# Reshaping a nanobody against an AlpA family regulator

The target was an AlpA family phage regulatory protein from the Rhizobium/Agrobacterium group.

Target sequence: MKKLLNSRRFYRLSEILAPDGPIPISKSSWWNRVATGEFPSPVKLGPRTTAWRASDIEELIQRFEGGVNNER

Starting nanobody: QVQLVESGGGLVQAGGSLRLSCAASGFTFGDNPVAWFRRAPGKEREFVAAIVGSEGMTFYTDSVKGRFTISRDHAKNTVSLQMNSLRPEDTAVYYCATKRSFLSPFYWGQGTRVTVSA

The predicted pose of the binder on its target:
């Protein structure tokens, strides 16, 4: 049984940042915060394929919303 | 508890080299982000370099790019900063910092002083 296939997804940076993703910051700001550990470290899926675990991105988004949103 | 200890600071003449080391106890760096910051007298702490992720992706502030090299030694549980072609403006206390996850607060070392004389 391969529950990892149902529970694991990866996002490319273009899927995380505006306009195609939910986080409205620049690429340079994103990478600065990855460098400082404020944002999740990437996973390399291949020689030219850098991605982030969906669970890490979901947790990051929840942190951005944490001042007014419920925590499920 | 987690403790980070920096070493390798000292007095060096301009153009010289130093190698800083950060050793952790109570914590295995693994693939967690590890960064070096520095604070010069009378100035704000600034980012210097970081190594992050399973592939060891490295980042450097522009003023040190090409001169400094961050590296990770999993066997020794250390992170190092090789500093070449040092300049007087590199004079600062250098701090090692790491996190258990991007959601966690930083753990900081006590710092190691680097003085670069003209």

The site spanned a target helix carrying W31, V34, A35 and T36, the loop from G37 to P42, a strand with V43 and K44, and another helix presenting D56, E59, L60 and R63. The nanobody met the first helix with framework residue F47 and CDR2, and the loop and second helix with CDR3. Its E55 formed a salt bridge with target K44.

All structures and outcomes here were computed predictions, not laboratory measurements. Numbering is sequential along each chain, and mutations always belong to the nanobody. Each candidate was built from and compared with the running best, initially the starting nanobody.

## 1. V52S+F59N

In CDR2, V52 grazed target V34, A35, S41 and P42, while F59 rested against target W31 and A35. The pair was computed to be unfavorable. No reliable pose emerged; the small, polar asparagine may have covered W31 less well than a phenyl ring.

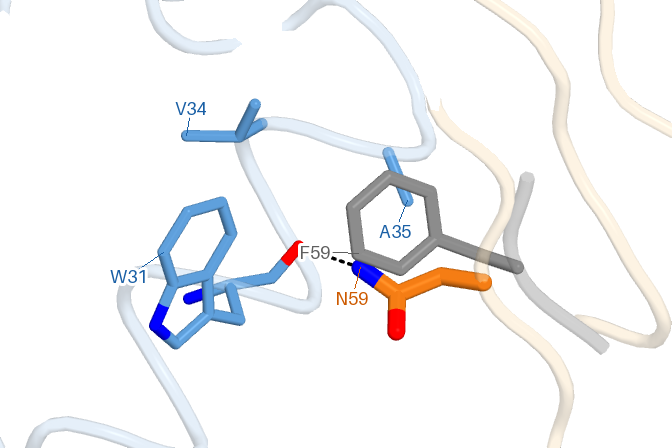
F59N near target W31, V34 and A35, with the old side chain gray, the new one orange and target residues blue. Here and below, any dashes link polar atoms that lie close in one sampled model; only those that persist from model to model count as bonds in the text.

## 2. F102R+F106N

In CDR3, F102 lay against target E38, F39, P40, D56, E59 and L60, and F106 brushed target T36. Replacing both was computed to be unfavorable. The binding arrangement was uncertain, so nearby acidic residues were evidently no guarantee that arginine would help.

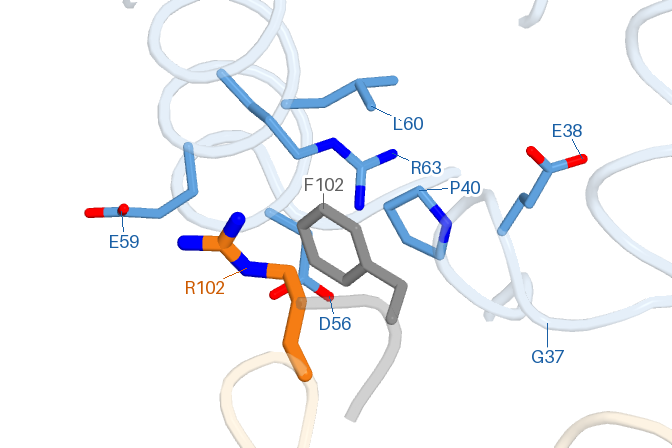
F102R overlaid on the earlier pose, near target E38, P40, D56 and E59.

## 3. L103F+F106Y

Nanobody L103 touched target E59 and R63, while F106 had only its faint contact with target T36. This candidate was computed to be unfavorable. It could not be placed with confidence, leaving no contacts to explain the result.

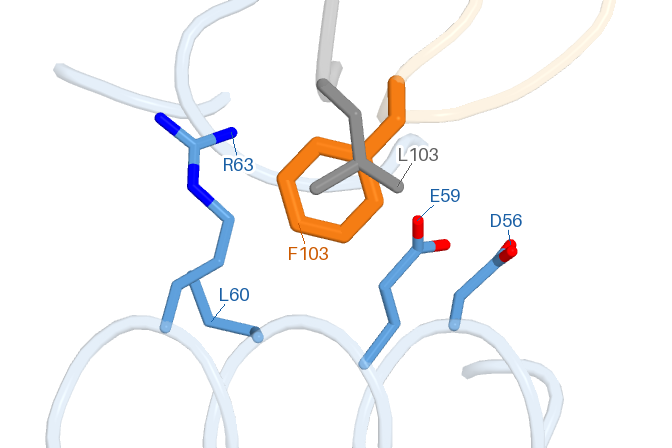
L103F beside target D56, E59, L60 and R63.

## 4. K99S+F102S

K99 in CDR3 hydrogen-bonded to the backbone of target G37, and F102 bridged the target's loop and second helix. The double serine was computed to be unfavorable. The pose was unresolved, perhaps because serines were too short to maintain either interaction.

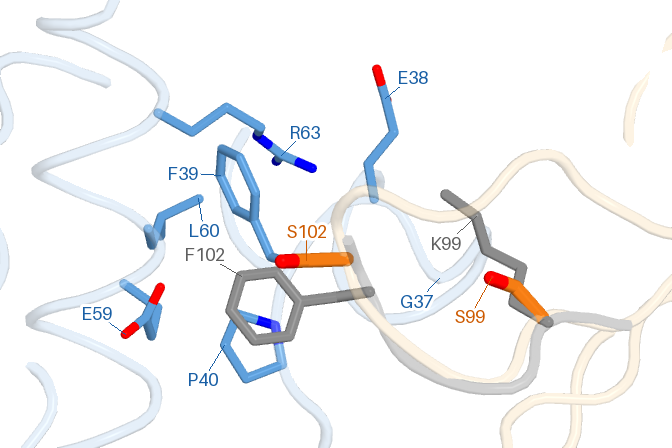
K99S+F102S overlaid on the earlier pose, near target G37, E38, P40 and L60.

## 5. A35Y+M57W

The nanobody's A35, in CDR1, lightly touched the target's A35, and M57 in CDR2 leaned on target W31. Enlarging both was computed to be unfavorable. No dependable complex resulted, and crowding against the first helix was one possible cause.

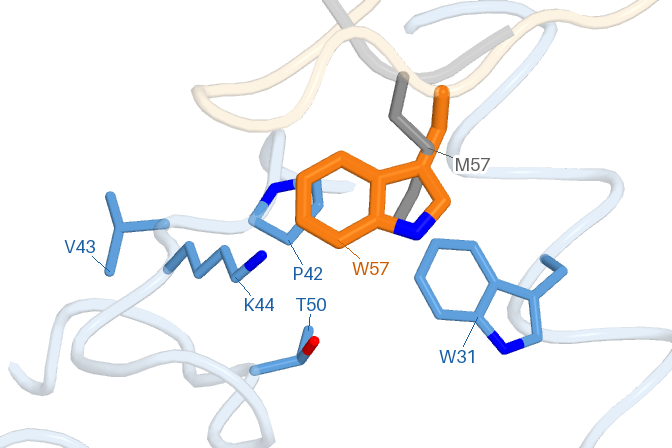
M57W with target W31, P42, V43 and K44.

## 6. A50V+F102I

A50 in CDR2 sat against target A35, while F102 covered the patch around target P40 and L60. These mutations were computed to be unfavorable. The placement was uncertain; both new side chains branch close to the backbone and may have fitted awkwardly.

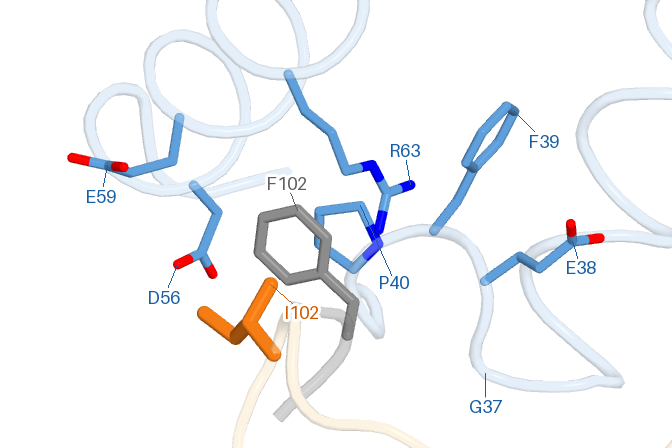
F102I overlaid on the earlier pose, near target E38, F39, P40 and D56.

## 7. F59L+F102R

The ring of F59 met target W31 and A35, and that of F102 met the target's loop and second helix. Exchanging them was computed to be unfavorable, so the starting nanobody remained the running best. Without a trustworthy pose, lost aromatic packing was only a tentative explanation.

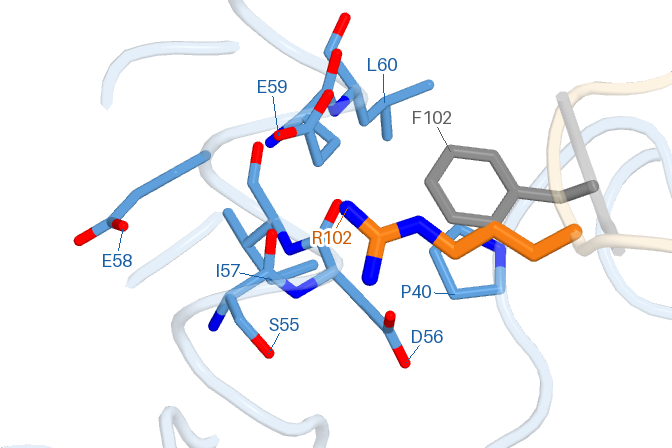
F102R overlaid on the earlier pose, near target P40, D56, E59 and L60.

## 8. P33Y+F106Y

P33 in CDR1 scarcely reached target G37 and S41, and F106 skimmed target T36. The two tyrosines were computed to be strongly favorable, and both were carried forward in the new running best.

Y33 nestled against target A35, T36 and G37 and hydrogen-bonded to their backbone, while Y106 bonded to the backbone of target T36. Nanobody V52 and F59 gained packing with target S41 and V34, respectively, although A50 loosened from target A35.

A helix's last turn exposes carbonyl oxygens, which probably suited the tyrosine hydroxyls. F106Y had also appeared in candidate 3, hinting that P33Y mattered, but neither mutation was tested alone.

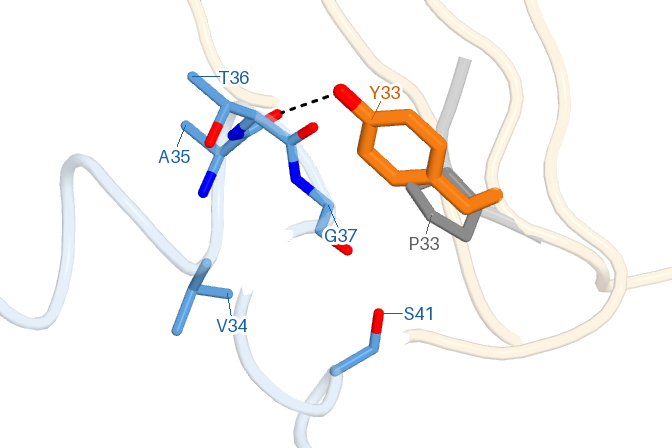
P33Y beside target A35, T36, G37 and S41.

## 9. Y33V+Y106G

Y33 bonded to the target backbone from A35 to G37, and Y106 to that of T36. Their replacement was computed to be strongly unfavorable. No credible pose was found, plausibly because neither valine nor glycine offers a side-chain hydrogen bond.

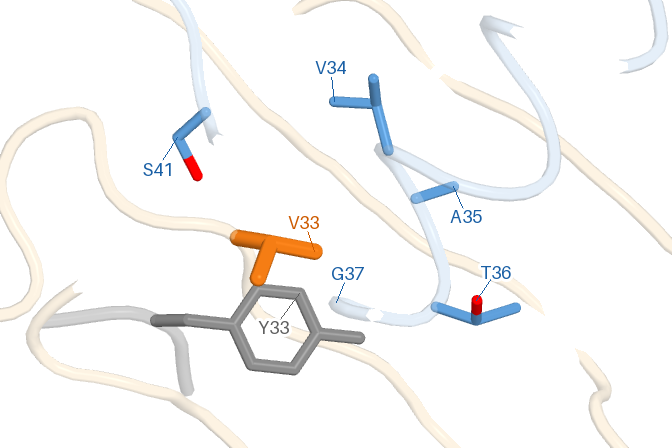
Y33V beside target A35, T36 and G37.

## 10. Y33R+E55D

Y33 capped the target's first helix, and E55 in CDR2 lay against target K44. The combination was computed to be roughly neutral, and the running best stayed unchanged.

R33 bonded to the backbone of target V34 and A35, touched G37 and hydrogen-bonded to S41. The shorter D55 hardly reached target K44, and K99 lost its packing with target G37. Arginine, another long hydrogen-bond donor, seemed able to stand in for tyrosine.

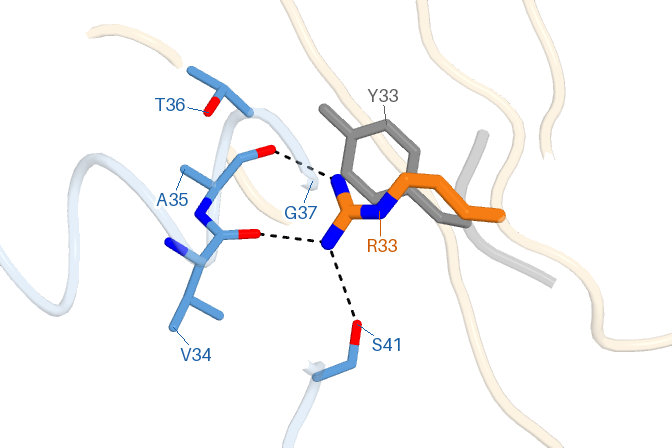
Y33R beside target V34, A35, G37 and S41.

## 11. Y33A+F59I

Y33 held the end of the target's first helix, while F59 covered target W31, V34 and A35. This pair was computed to be strongly unfavorable. The complex was poorly defined, possibly because that helix lost hydrogen bonds and aromatic cover together.

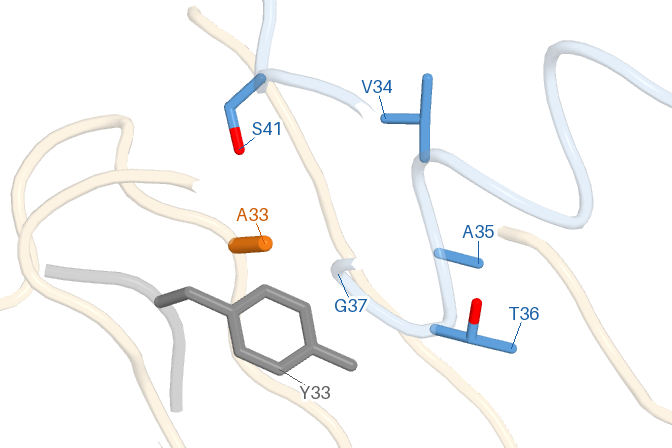
Y33A beside target V34, A35, T36 and G37.

## 12. E55T+F102N

E55 contacted target K44, and F102 lay across target E38, F39, P40, D56 and L60. The candidate was computed to be favorable and became the running best, adding both mutations to the two tyrosines.

T55 fitted against target P42, V43 and K44. N102 touched target P40, S41 and D56, hydrogen-bonding to D56 and the S41 backbone. Nanobody L103 gained contact with target P40 and L60, while K99 lost packing with target G37.

The compact amide may have satisfied polar groups while leaving L103 room on the hydrophobic patch. Its contribution could not be separated from that of T55.

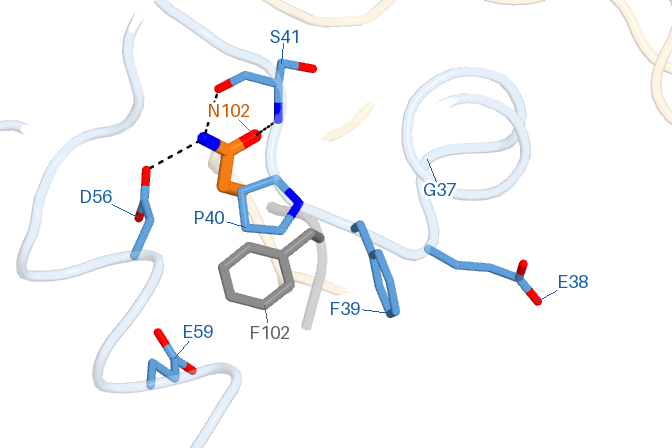
F102N among target P40, S41 and D56.

## 13. Y33T+N102F

Y33 bonded to the backbone of target A35, T36 and G37, and N102 linked target S41 and D56. Changing both was computed to be strongly unfavorable.

The pose shifted. T33 touched target A35 and bonded to S41, while F102 regained broad packing without the asparagine's hydrogen bonds. Nanobody F47 lost target T36, and T55 lost target V43. The new contacts apparently did not compensate for the lost polar anchors.

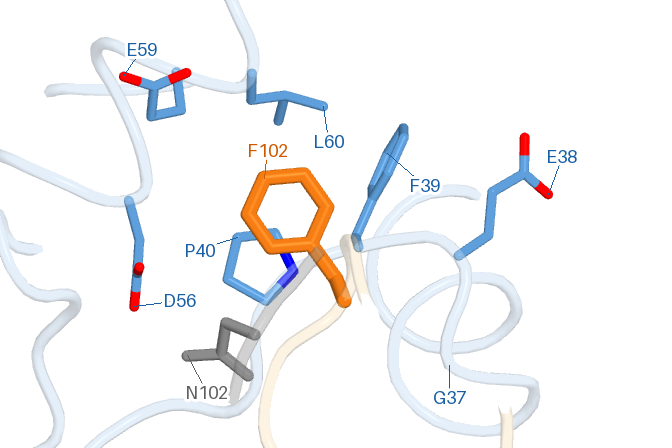
N102F among target E38, P40, D56 and L60.

## 14. Y33A+S54M

Y33 engaged the tip of the target's first helix, and S54 in CDR2 hydrogen-bonded to the backbone of target P42. The result was computed to be strongly unfavorable. No convincing arrangement emerged, perhaps because both mutations removed hydroxyls suited to exposed backbone.

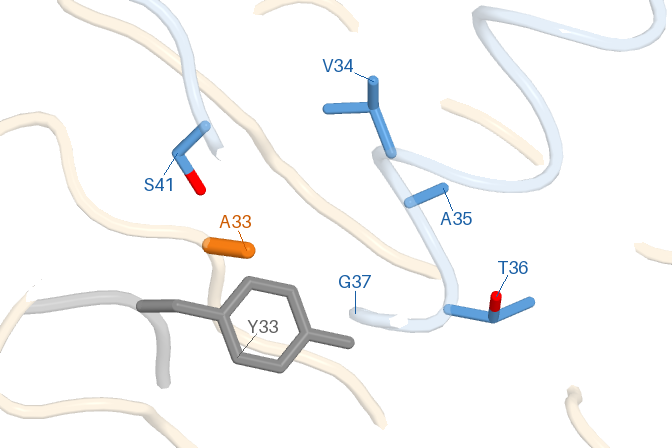
Y33A near target A35, T36, G37 and S41.

## 15. A50Y+Y106P

A50 made marginal contact with target A35, while Y106 bonded to the backbone of target T36 and touched G37. Together, the mutations were computed to be strongly unfavorable. The pose was unreliable; tyrosine may have crowded the interface, and proline may have distorted CDR3 besides removing a donor.

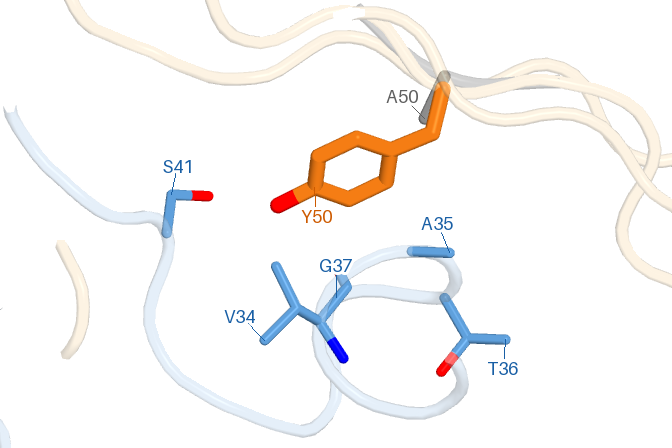
A50Y overlaid on the earlier pose, near target V34, A35 and T36.

## 16. Y33M+N102F

Y33 supplied hydrogen bonds at the end of the target's first helix, as N102 did at target S41 and D56. The nonpolar replacements were computed to be strongly unfavorable.

In a shifted pose, M33 touched target T36 and G37 and bonded to S41 through its own backbone. F102 again spread over the target's loop and second helix, while F59 lost target V34. Packing seemed a poor substitute for side-chain hydrogen bonds at this pair of positions.

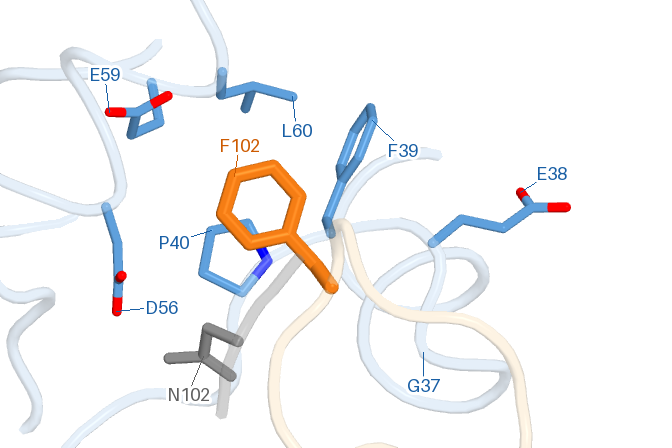
N102F near target F39, P40, D56 and E59.

## 17. Y33T+N102Y

Y33 lay along target A35 to G37, and N102 sat among target P40, S41 and D56. This combination was computed to be strongly unfavorable.

The nanobody moved again. T33 touched target A35 and bonded to S41, while Y102 bonded to the backbone of target E38 and contacted F39, P40, D56 and L60. Nanobody T55 lost target V43 and K44. Both new residues made hydrogen bonds, suggesting that the location of those bonds mattered.

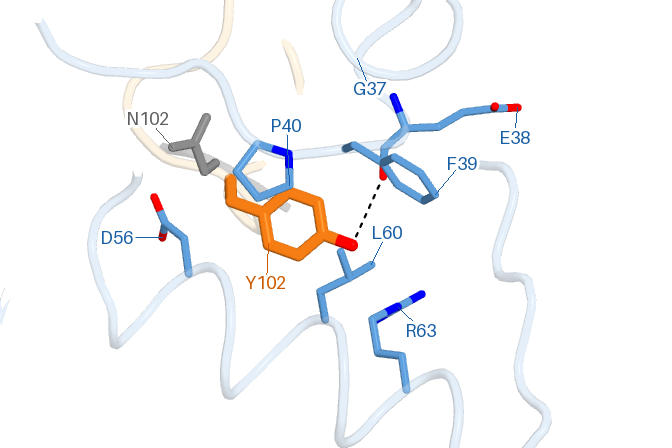
N102Y among target E38, F39, P40, D56 and L60.

## 18. Y33K+L103F

Y33 both covered and bonded to target A35 to G37. L103 touched target P40, E59, L60 and R63, with its own backbone bonded to R63. The pair was computed to be unfavorable.

K33 bonded to the backbone of target V34 and A35 but lacked the ring's packing. F103 added contact with target D56 but lost the R63 bond, and N102 lost packing with target S41 and D56. Either the slimmer lysine or the bulkier phenylalanine could have been responsible.

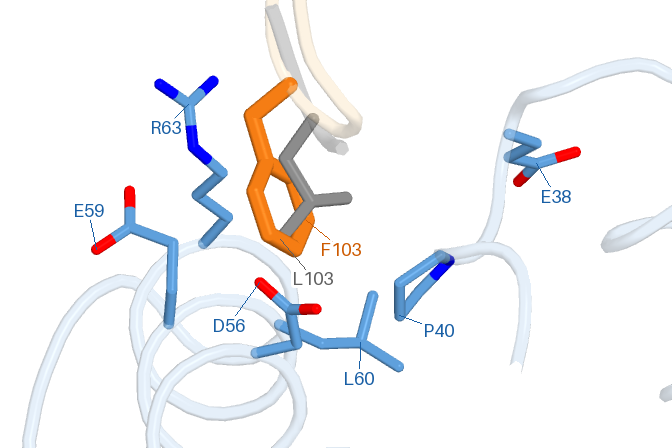
L103F among target P40, D56, E59, L60 and R63.

## The final design and what the target wants

The overall best was candidate 12, carrying P33Y+E55T+F102N+F106Y. It was computed to be strongly favorable relative to the start, with moderate confidence in its predicted interface.

Final nanobody: QVQLVESGGGLVQAGGSLRLSCAASGFTFGDNYVAWFRRAPGKEREFVAAIVGSTGMTFYTDSVKGRFTISRDHAKNTVSLQMNSLRPEDTAVYYCATKRSNLSPYYWGQGTRVTVSA

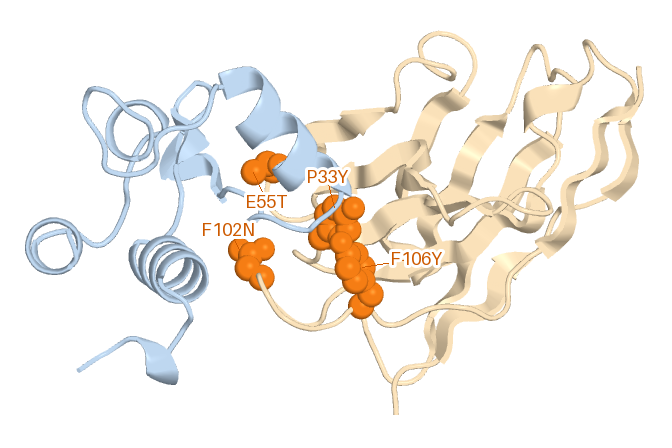
The final complex, with the target pale blue, the nanobody pale orange and the side chains from P33Y+E55T+F102N+F106Y as orange spheres.

The predictions favored hydrogen-bond donors that reached the exposed backbone around target A35 to G37. Tyrosines at nanobody positions 33 and 106 filled this role alongside K99, with arginine a plausible alternative at 33. Along the target's loop and strand, they favored compact polar nanobody residues: N102 linking target S41 and D56, T55 against target P42 to K44, and the retained S54. Hydrophobic support came from nanobody F47, M57 and F59 on the first helix, and L103 near target P40 and L60.

Because mutations came in pairs, these preferences remain inferences. The predictions argued against short or nonpolar side chains at nanobody position 33, returning an aromatic ring to 102, removing the rings at 59 or 106, and adding bulk at 50 or 103.